The target is a type II toxin-antitoxin system HicA family toxin from Betaproteobacteria.

Target sequence: MPKFPVVSGAEVVRTLERLGFVVARQRGSHIVMRRGSMGCVVPNHREVKVGTLVGLLKQAGVSPDEFIDALHA

Starting minibinder: QQQLRELQRRIDRIFYKLAPQLRNYFAAIDREEREGTEEAAEELEREEEILDRLLEQYDEAEEELEELEQQQQQQQ

A model of the two together, with the target as the first chain:
């Protein structure tokens, strides 16, 4: 089973918001998300590449399982 | 190809720099909120500029990579 479905930047933002992140800054095609001292940069693309998604979740301190659970909530 | 791999490495380096810069930026936000001094505001502006420059570089590199990958993957 694939670890991650295909998601857009908007879906990543909404999912991270469910996990308690807020948008701290938007610049061009990138959205900075923050939760406390942790955060990440989400590309505002129609499709976020899996490698990018894995990297930004690591930056944010969010496990793949947490993300997938929140995505489907 | 060599150009695709070099561009991917450039993106990886930018991404690696983003994590500590986000921490610096968030800390500067917190300091400005806590202290409200001109010094804290100036620090926040500096961290914003550094972050914005990295974001611009990241955006440019991703666009180049996307275009190159499209050309390469048209064979499939």
């Amino acid at each position: 089973m694939p670890k991650f479905p295909v998601v857009s930047g908007a879906e990543v933002v909404r999912t991270l918001e469910r996990l308690g992140f807020v948008v701290a800054r938007q610049r061009g095609s990138h959205i900075v998300m923050r939760r406390g001292s942790m955060g990440c940069v989400v590309p505002n693309h129609r499709e976020v590449k899996v490698g990018t998604l894995v990297g930004l979740l690591k930056q944010a301190g969010v496990s793949p399982d947490e993300f997938i659970d929140a995505l489907h909530a | 190809q060599q150009q695709l791999r070099e561009l991917q490495r450039r993106i990886d380096r930018i991404f690696y720099k983003l994590a500590p810069q986000l921490r610096n930026y968030f800390a500067a936000i917190d300091r400005e909120e806590r202290e409200g001094t001109e010094e804290a505001a100036e620090e926040l502006e500096r961290e914003e500029e550094i972050l914005d420059r990295l974001l611009e570089q990241y955006d440019e590199a991703e666009e180049e990579l996307e275009e190159l990958e499209q050309q390469q993957q048209q064979q499939q």

All structures and binding effects here are computed rather than measured, and they may be mistaken.

We begin with Asp52Glu + Asp59Asn + Glu62Thr. This candidate's predicted grip is looser than that of the reference, our best design so far, which for now is the starting binder. All three positions lie on the binder's second helix. Glu52 keeps the salt bridges to target Arg25 and Arg27, and Asn59 keeps the contacts with target Ser29 and His30. The shorter Thr62, however, gives up the hydrogen bond to that histidine. That loss may matter, as may the removal of two negative charges near a basic surface.

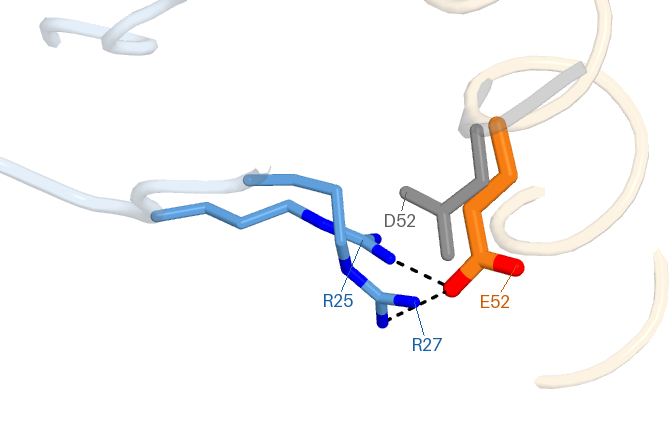
Asp52Glu beside target Arg25 and Arg27, with the old side chain gray, the new one orange and target residues blue. Here and below, any dashes link polar atoms that lie close in one sampled model; the discussion ignores those that don't recur across predictions.

The predicted effect of Leu22Phe + Arg23Lys + Leu55Arg is much weaker binding. On the first helix, Leu22 rests against target Cys40 and Val41; phenylalanine also reaches target Gly39 and Gln59, while Lys23 settles against target Ser37. Arg55 still touches target His30 and Val41, but brings a charge to a spot that leucine filled. The binder shifts, and its Asp52 loses the salt bridge to target Arg25. Extra bulk may be pushing it out of place, so we keep the reference.

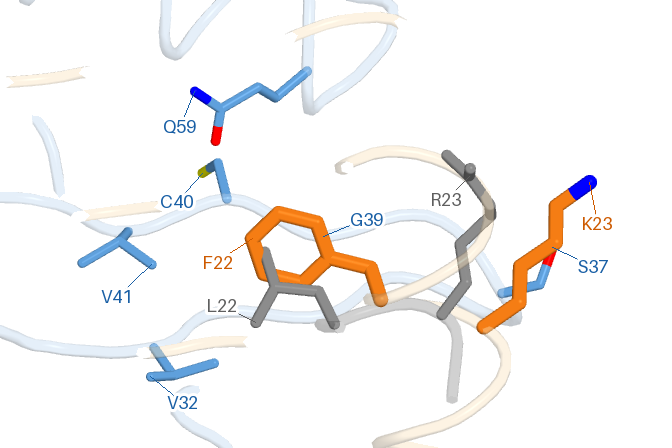
Leu22Phe and Arg23Lys with target Val32, Ser37, Gly39, Cys40, Val41 and Gln59.

For Leu18Ile + Phe26Tyr + Glu48Asn, the computed effect is strongly unfavorable. Ile18 only grazes target Val41, where leucine packed. Binder Phe26 lies across target Val32, Arg34, Met38 and Gly39; tyrosine adds a hydrogen bond to the backbone of target Met33 but lets go of Met38. Asn48 reduces a salt bridge with target Arg25 to a neutral hydrogen bond, and polar contacts elsewhere disappear too. The tyrosine's new bond evidently cannot rescue this combination.

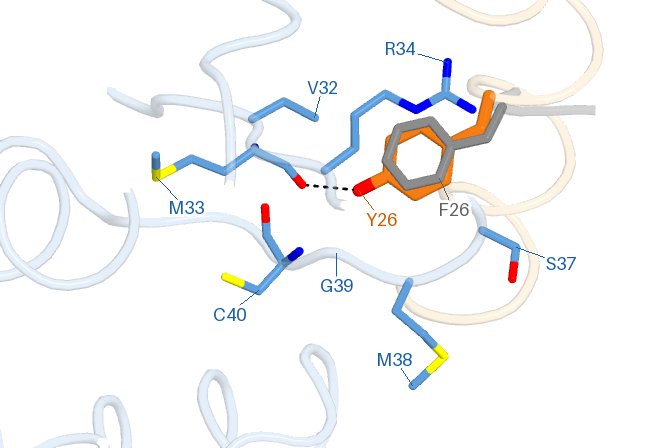
Phe26Tyr with target Val32, Met33, Arg34 and the stretch from Ser37 to Cys40.

The Ala19Gly + Asp52Glu + Asp59Asn candidate is predicted to bind less strongly than the reference. Glu52 and Asn59 again preserve their contacts. Glycine removes the methyl group that rested on target Gln59, and it generally makes a helix less stable. Nearby, binder Phe15 loses its backbone hydrogen bond to that glutamine, and binder Leu18 leaves target Val41. A loosened first helix is plausible, though the other two replacements have now appeared in both this setback and the first.

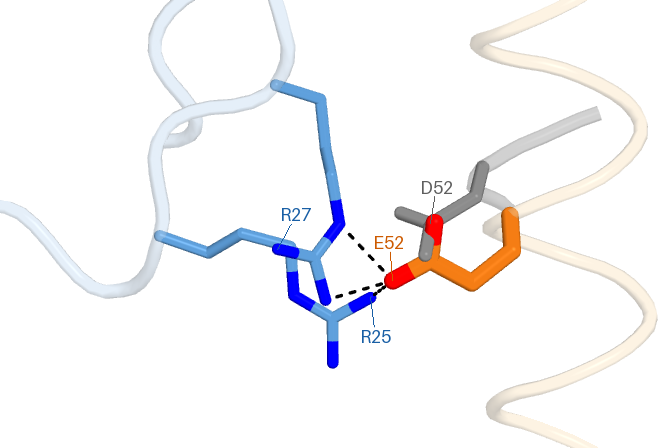
Asp52Glu with target Arg25 and Arg27.

With Tyr25Phe + Asp30Glu + Glu62Arg, the modelled grip is looser than the reference's. Binder Phe25 makes fuller contact with target Arg25 than tyrosine did, and Glu30 retains the salt bridge to target Arg34. Arg62 abandons the hydrogen bond to target His30 and merely brushes target Gly51 and Thr52. Both candidates that remove Glu62 have fared worse, which suggests an acid suits this position, although neither tests it alone.

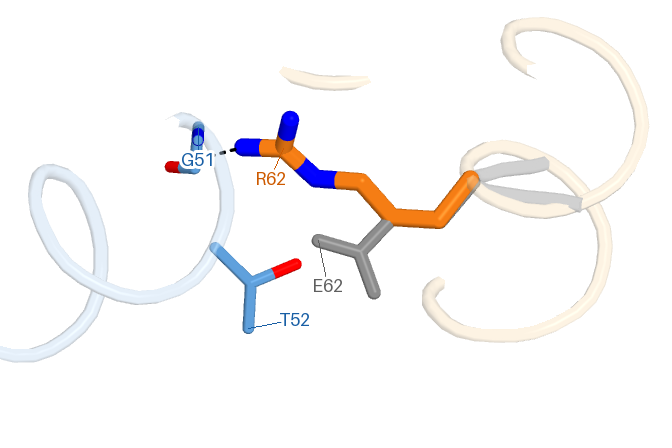
Glu62Arg near target Gly51 and Thr52, with the old binder superimposed on the new pose.

Phe15Trp + Asp30Asn + Glu69Leu is expected to weaken binding. Tryptophan covers the same helical patch as phenylalanine, target Gly55, Leu56 and Gln59, but the backbone hydrogen bond to Gln59 goes. Asn30 holds target Arg34 by a hydrogen bond in place of a salt bridge, and Leu69 forfeits the salt bridge to target Lys49. Binder Ile29 and Glu33 pick up contacts with that arginine, apparently without making up the difference.

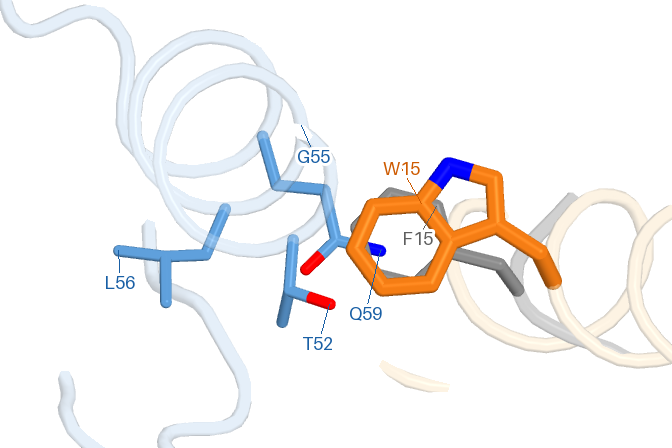
Phe15Trp with target Thr52, Gly55, Leu56 and Gln59.

Phe15Tyr + Glu48Gln + Leu51Lys comes out as strongly unfavorable for predicted binding. Tyr15 finds a hydrogen bond to the backbone of target Val41, but loses the packing on target Gly55 and the backbone bond to target Gln59. Gln48 exchanges the salt bridge with target Arg25 for a hydrogen bond and packing. Meanwhile Lys51 puts a positive charge close to that same arginine, which leucine hardly touched. Removing an attraction while adding a repulsion is a likely source of trouble.

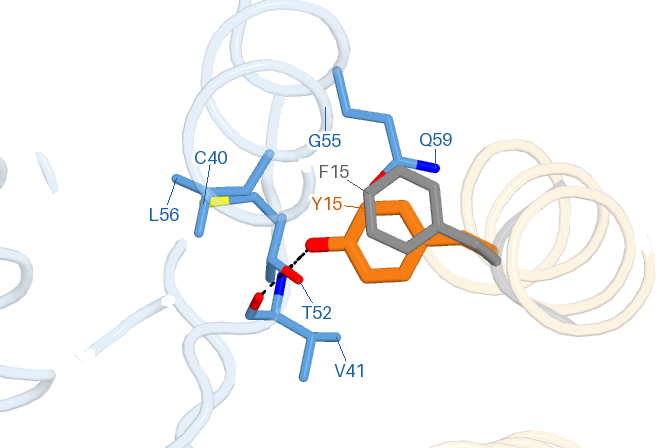
Phe15Tyr with target Cys40, Val41, Thr52, Gly55, Leu56 and Gln59.

The Gln2Arg + Phe15Asn + Asp30Thr candidate is predicted to bind more strongly than the reference. Position 2 stays out of contact, Asn15 has no lasting contact where phenylalanine had several, and Thr30 trades the salt bridge with target Arg34 for a hydrogen bond. Elsewhere, binder Tyr25 bonds to the backbone of target Ala24, binder Phe26 reaches target Ser37, and binder Ile29 meets target Arg34, while bonds to target Ser29 and Lys49 vanish. Perhaps shedding the ring lets the first helix sit differently, but the contacts do not clearly explain the gain. This becomes the reference.

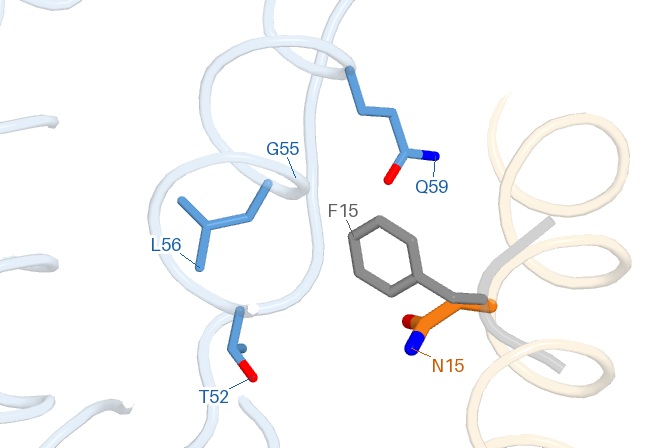
Phe15Asn with target Thr52, Gly55, Leu56 and Gln59.

With Leu18Ile + Ala19Lys + Leu55Ile, the predicted grip is about as tight as before. Ile18 slips away from target Val41, while the long Lys19 lies along target Met38 and Gln59, beyond what alanine could reach. Ile55 keeps target His30 and Val41 but releases target Arg27. Binder Asn15 now engages the target helix, as binder Tyr25 and Ile29 lose their contacts. Gains and losses seem to cancel, and the reference stands.

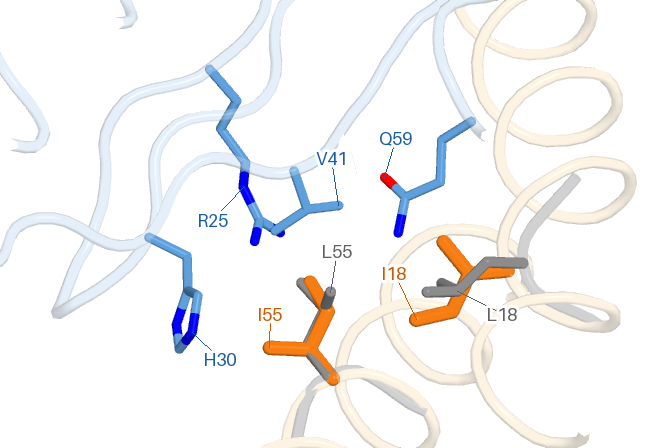
Leu55Ile and Leu18Ile with target Arg25, His30, Val41 and Gln59, the old binder superimposed on the new pose.

The expected effect of Gln8Lys + Thr30Asp + Leu55Ile is stronger binding. Position 8 makes no steady contact either way. Asp30 restores the salt bridge to target Arg34, and Ile55 again rests on target His30 and Val41. Binder Asn15 packs on target Gly55 and hydrogen bonds to its backbone and to target Gln59, while binder Tyr25 and Ile29 let go. The previous candidate shared Ile55 and a similar rearrangement without improving, so the restored charge pair is an appealing, if unproven, explanation. We carry all three replacements forward.

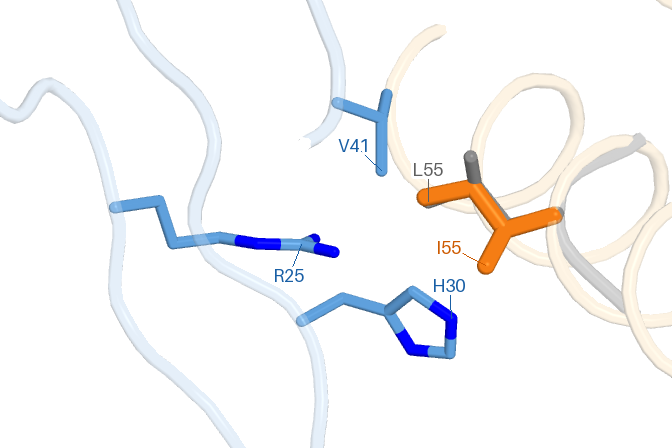
Leu55Ile with target Arg25, His30 and Val41, the old binder superimposed on the new pose.

For Gln1Asn + Asn15His + Glu42Arg, the computed effect is unfavorable. Only position 15 touches the target. Histidine keeps the packing on target Gly55 and a hydrogen bond to target Gln59, but loses the bond to the glycine's backbone and the packing on the glutamine. Asparagine's compact amide probably fits this spot better, though the charge reversal at binder position 42 could also contribute. The reference is unchanged.

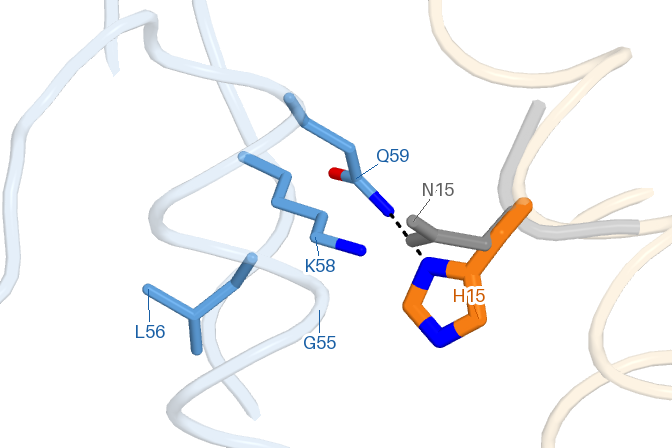
Asn15His with target Gly55, Leu56, Lys58 and Gln59.

The Asn15Ser + Phe26Asn + Ile55His candidate is predicted to bind far less strongly than the reference. No reliable bound arrangement emerges, so we can only consider what is removed: the amide that bonds to the target helix, the ring that covers target Val32 and its neighbors, and the hydrophobic side chain on target His30 and Val41. Disturbing three anchoring points together is probably more than this interface tolerates.

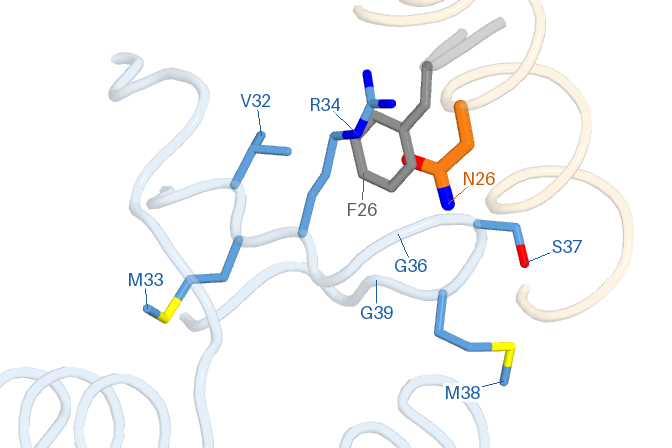
Phe26Asn with target Val32, Met33, Arg34 and the stretch from Gly36 to Gly39.

With Leu4Ile + Leu7Thr + Leu18Ile, the modelled grip is tighter than before. Positions 4 and 7 have no steady contact with the target, and Ile18 rests on target Gln59 just as leucine does in the reference. Binder Leu22 gains target Gly39, while binder Asn15 stops packing on that glutamine. These small changes do not account for the improvement, and Leu18Ile has also appeared in an unfavorable and a neutral candidate. The whole set enters the reference.

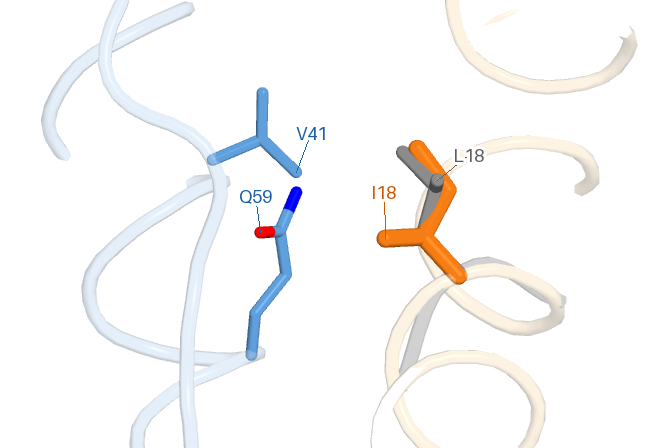
Leu18Ile with target Val41 and Gln59.

Glu38Arg + Gln57Glu + Gln71Glu is expected to make binding neither noticeably stronger nor weaker. All three sit on the binder's second helix, without lasting target contact before or after. Charge changes at these sites appear to matter little, at least together, and we keep the reference.

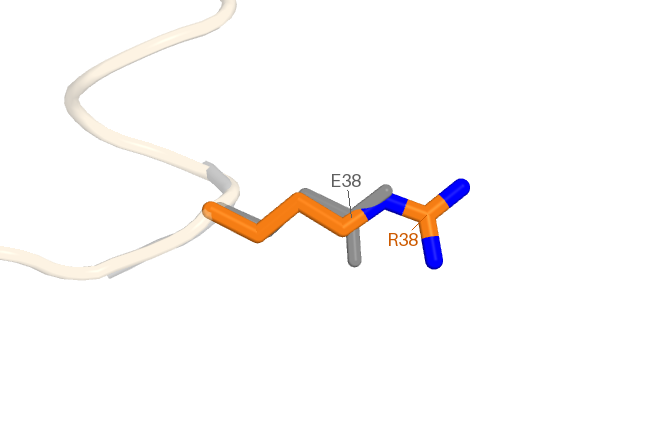
Glu38Arg, with no target residue near enough to be drawn.

Ile18Met + Phe26Leu + Tyr58Phe is unfavorable for predicted binding. Met18 keeps the contact with target Gln59, and Phe58 packs on target Thr52, which tyrosine only skimmed. But where binder Phe26 spanned target Val32, Arg34, Ser37, Met38 and Gly39, leucine retains only Arg34. Binder Asn15 also loses its hold on target Gly55. The likeliest reading is that leucine cannot cover this surface as a broad, flat ring does. The reference stays.

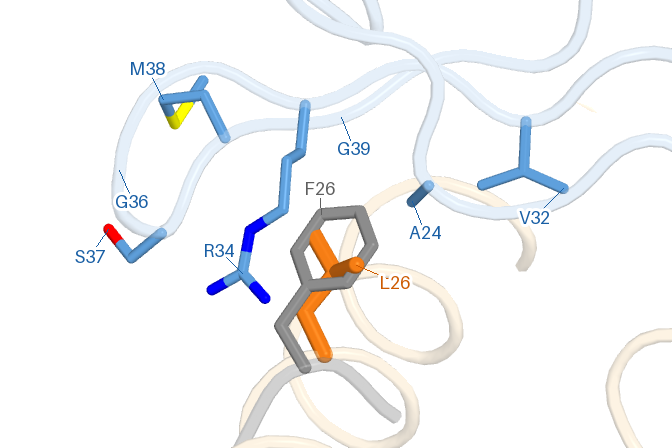
Phe26Leu with target Ala24, Val32, Arg34 and the stretch from Gly36 to Gly39.

The Gln1Asn + Tyr16Arg + Ala19Lys candidate is predicted to bind about as strongly as the reference. Positions 1 and 16 remain out of contact. Lys19 again lies along target Met38 and Gln59, where alanine scarcely touches the glutamine, and again the added contact brings no evident benefit. None of these replacements is kept.

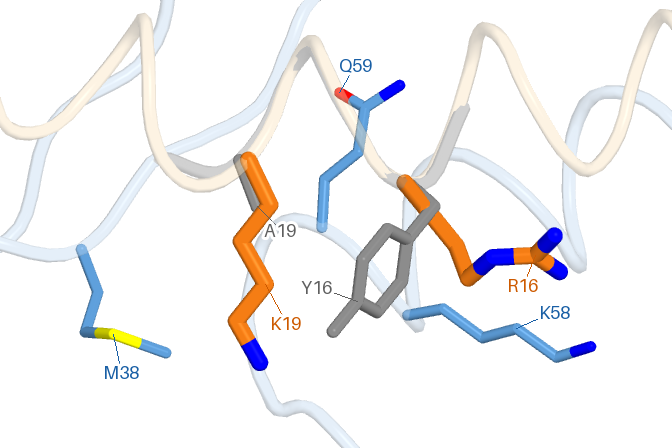
Ala19Lys and Tyr16Arg with target Met38, Lys58 and Gln59.

The best design overall therefore carries Gln2Arg + Leu4Ile + Leu7Thr + Gln8Lys + Phe15Asn + Leu18Ile + Leu55Ile, with position 30 back at its original aspartate. It is predicted to bind far better than the starting binder, and its interface is modelled with confidence.

Final sequence: QRQIRETKRRIDRINYKIAPQLRNYFAAIDREEREGTEEAAEELEREEEILDRLIEQYDEAEEELEELEQQQQQQQ

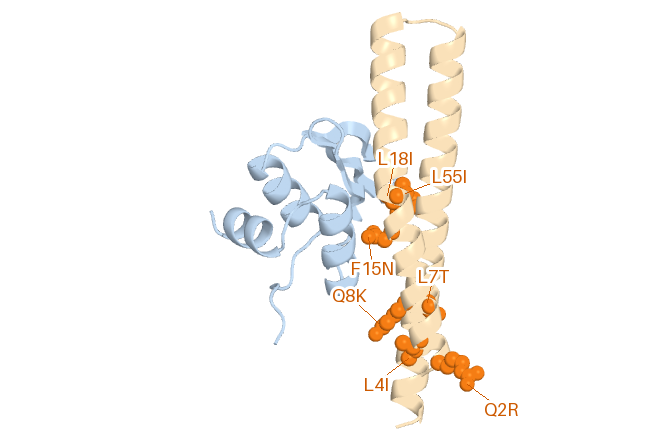
The final complex, with the target pale blue, the binder pale orange and side chains that differ from the start as orange spheres.

So what does this target want? Since replacements always came in groups, each preference is an inference. On the binder's first helix, the predictions favor a small amide at 15, hydrogen bonded to the backbone of target Gly55 and to target Gln59. They favor aliphatic side chains at 18 and 22, against target Gln59 and target Gly39 to Val41 respectively, and phenylalanine at 26, spread over target Val32, Arg34 and Ser37 to Gly39. Aspartate at 30 pairs with target Arg34.

On the second helix, they favor acids facing the target's arginines, with Glu48 and Asp52 both bridging to target Arg25 and Arg27. Position 55 suits a branched hydrophobic residue against target His30 and Val41. Binder Asp59 and Glu62 complete the interface with hydrogen bonds to target His30 and Thr52, respectively.

The predictions argue against neutralizing those second-helix acids, placing a positive charge at 51 or 55, putting a ring at 15 or 22 or glycine at 19, and giving up Phe26. An extra contact alone is no reason to keep a replacement: several candidates gain one and still have weaker predicted binding.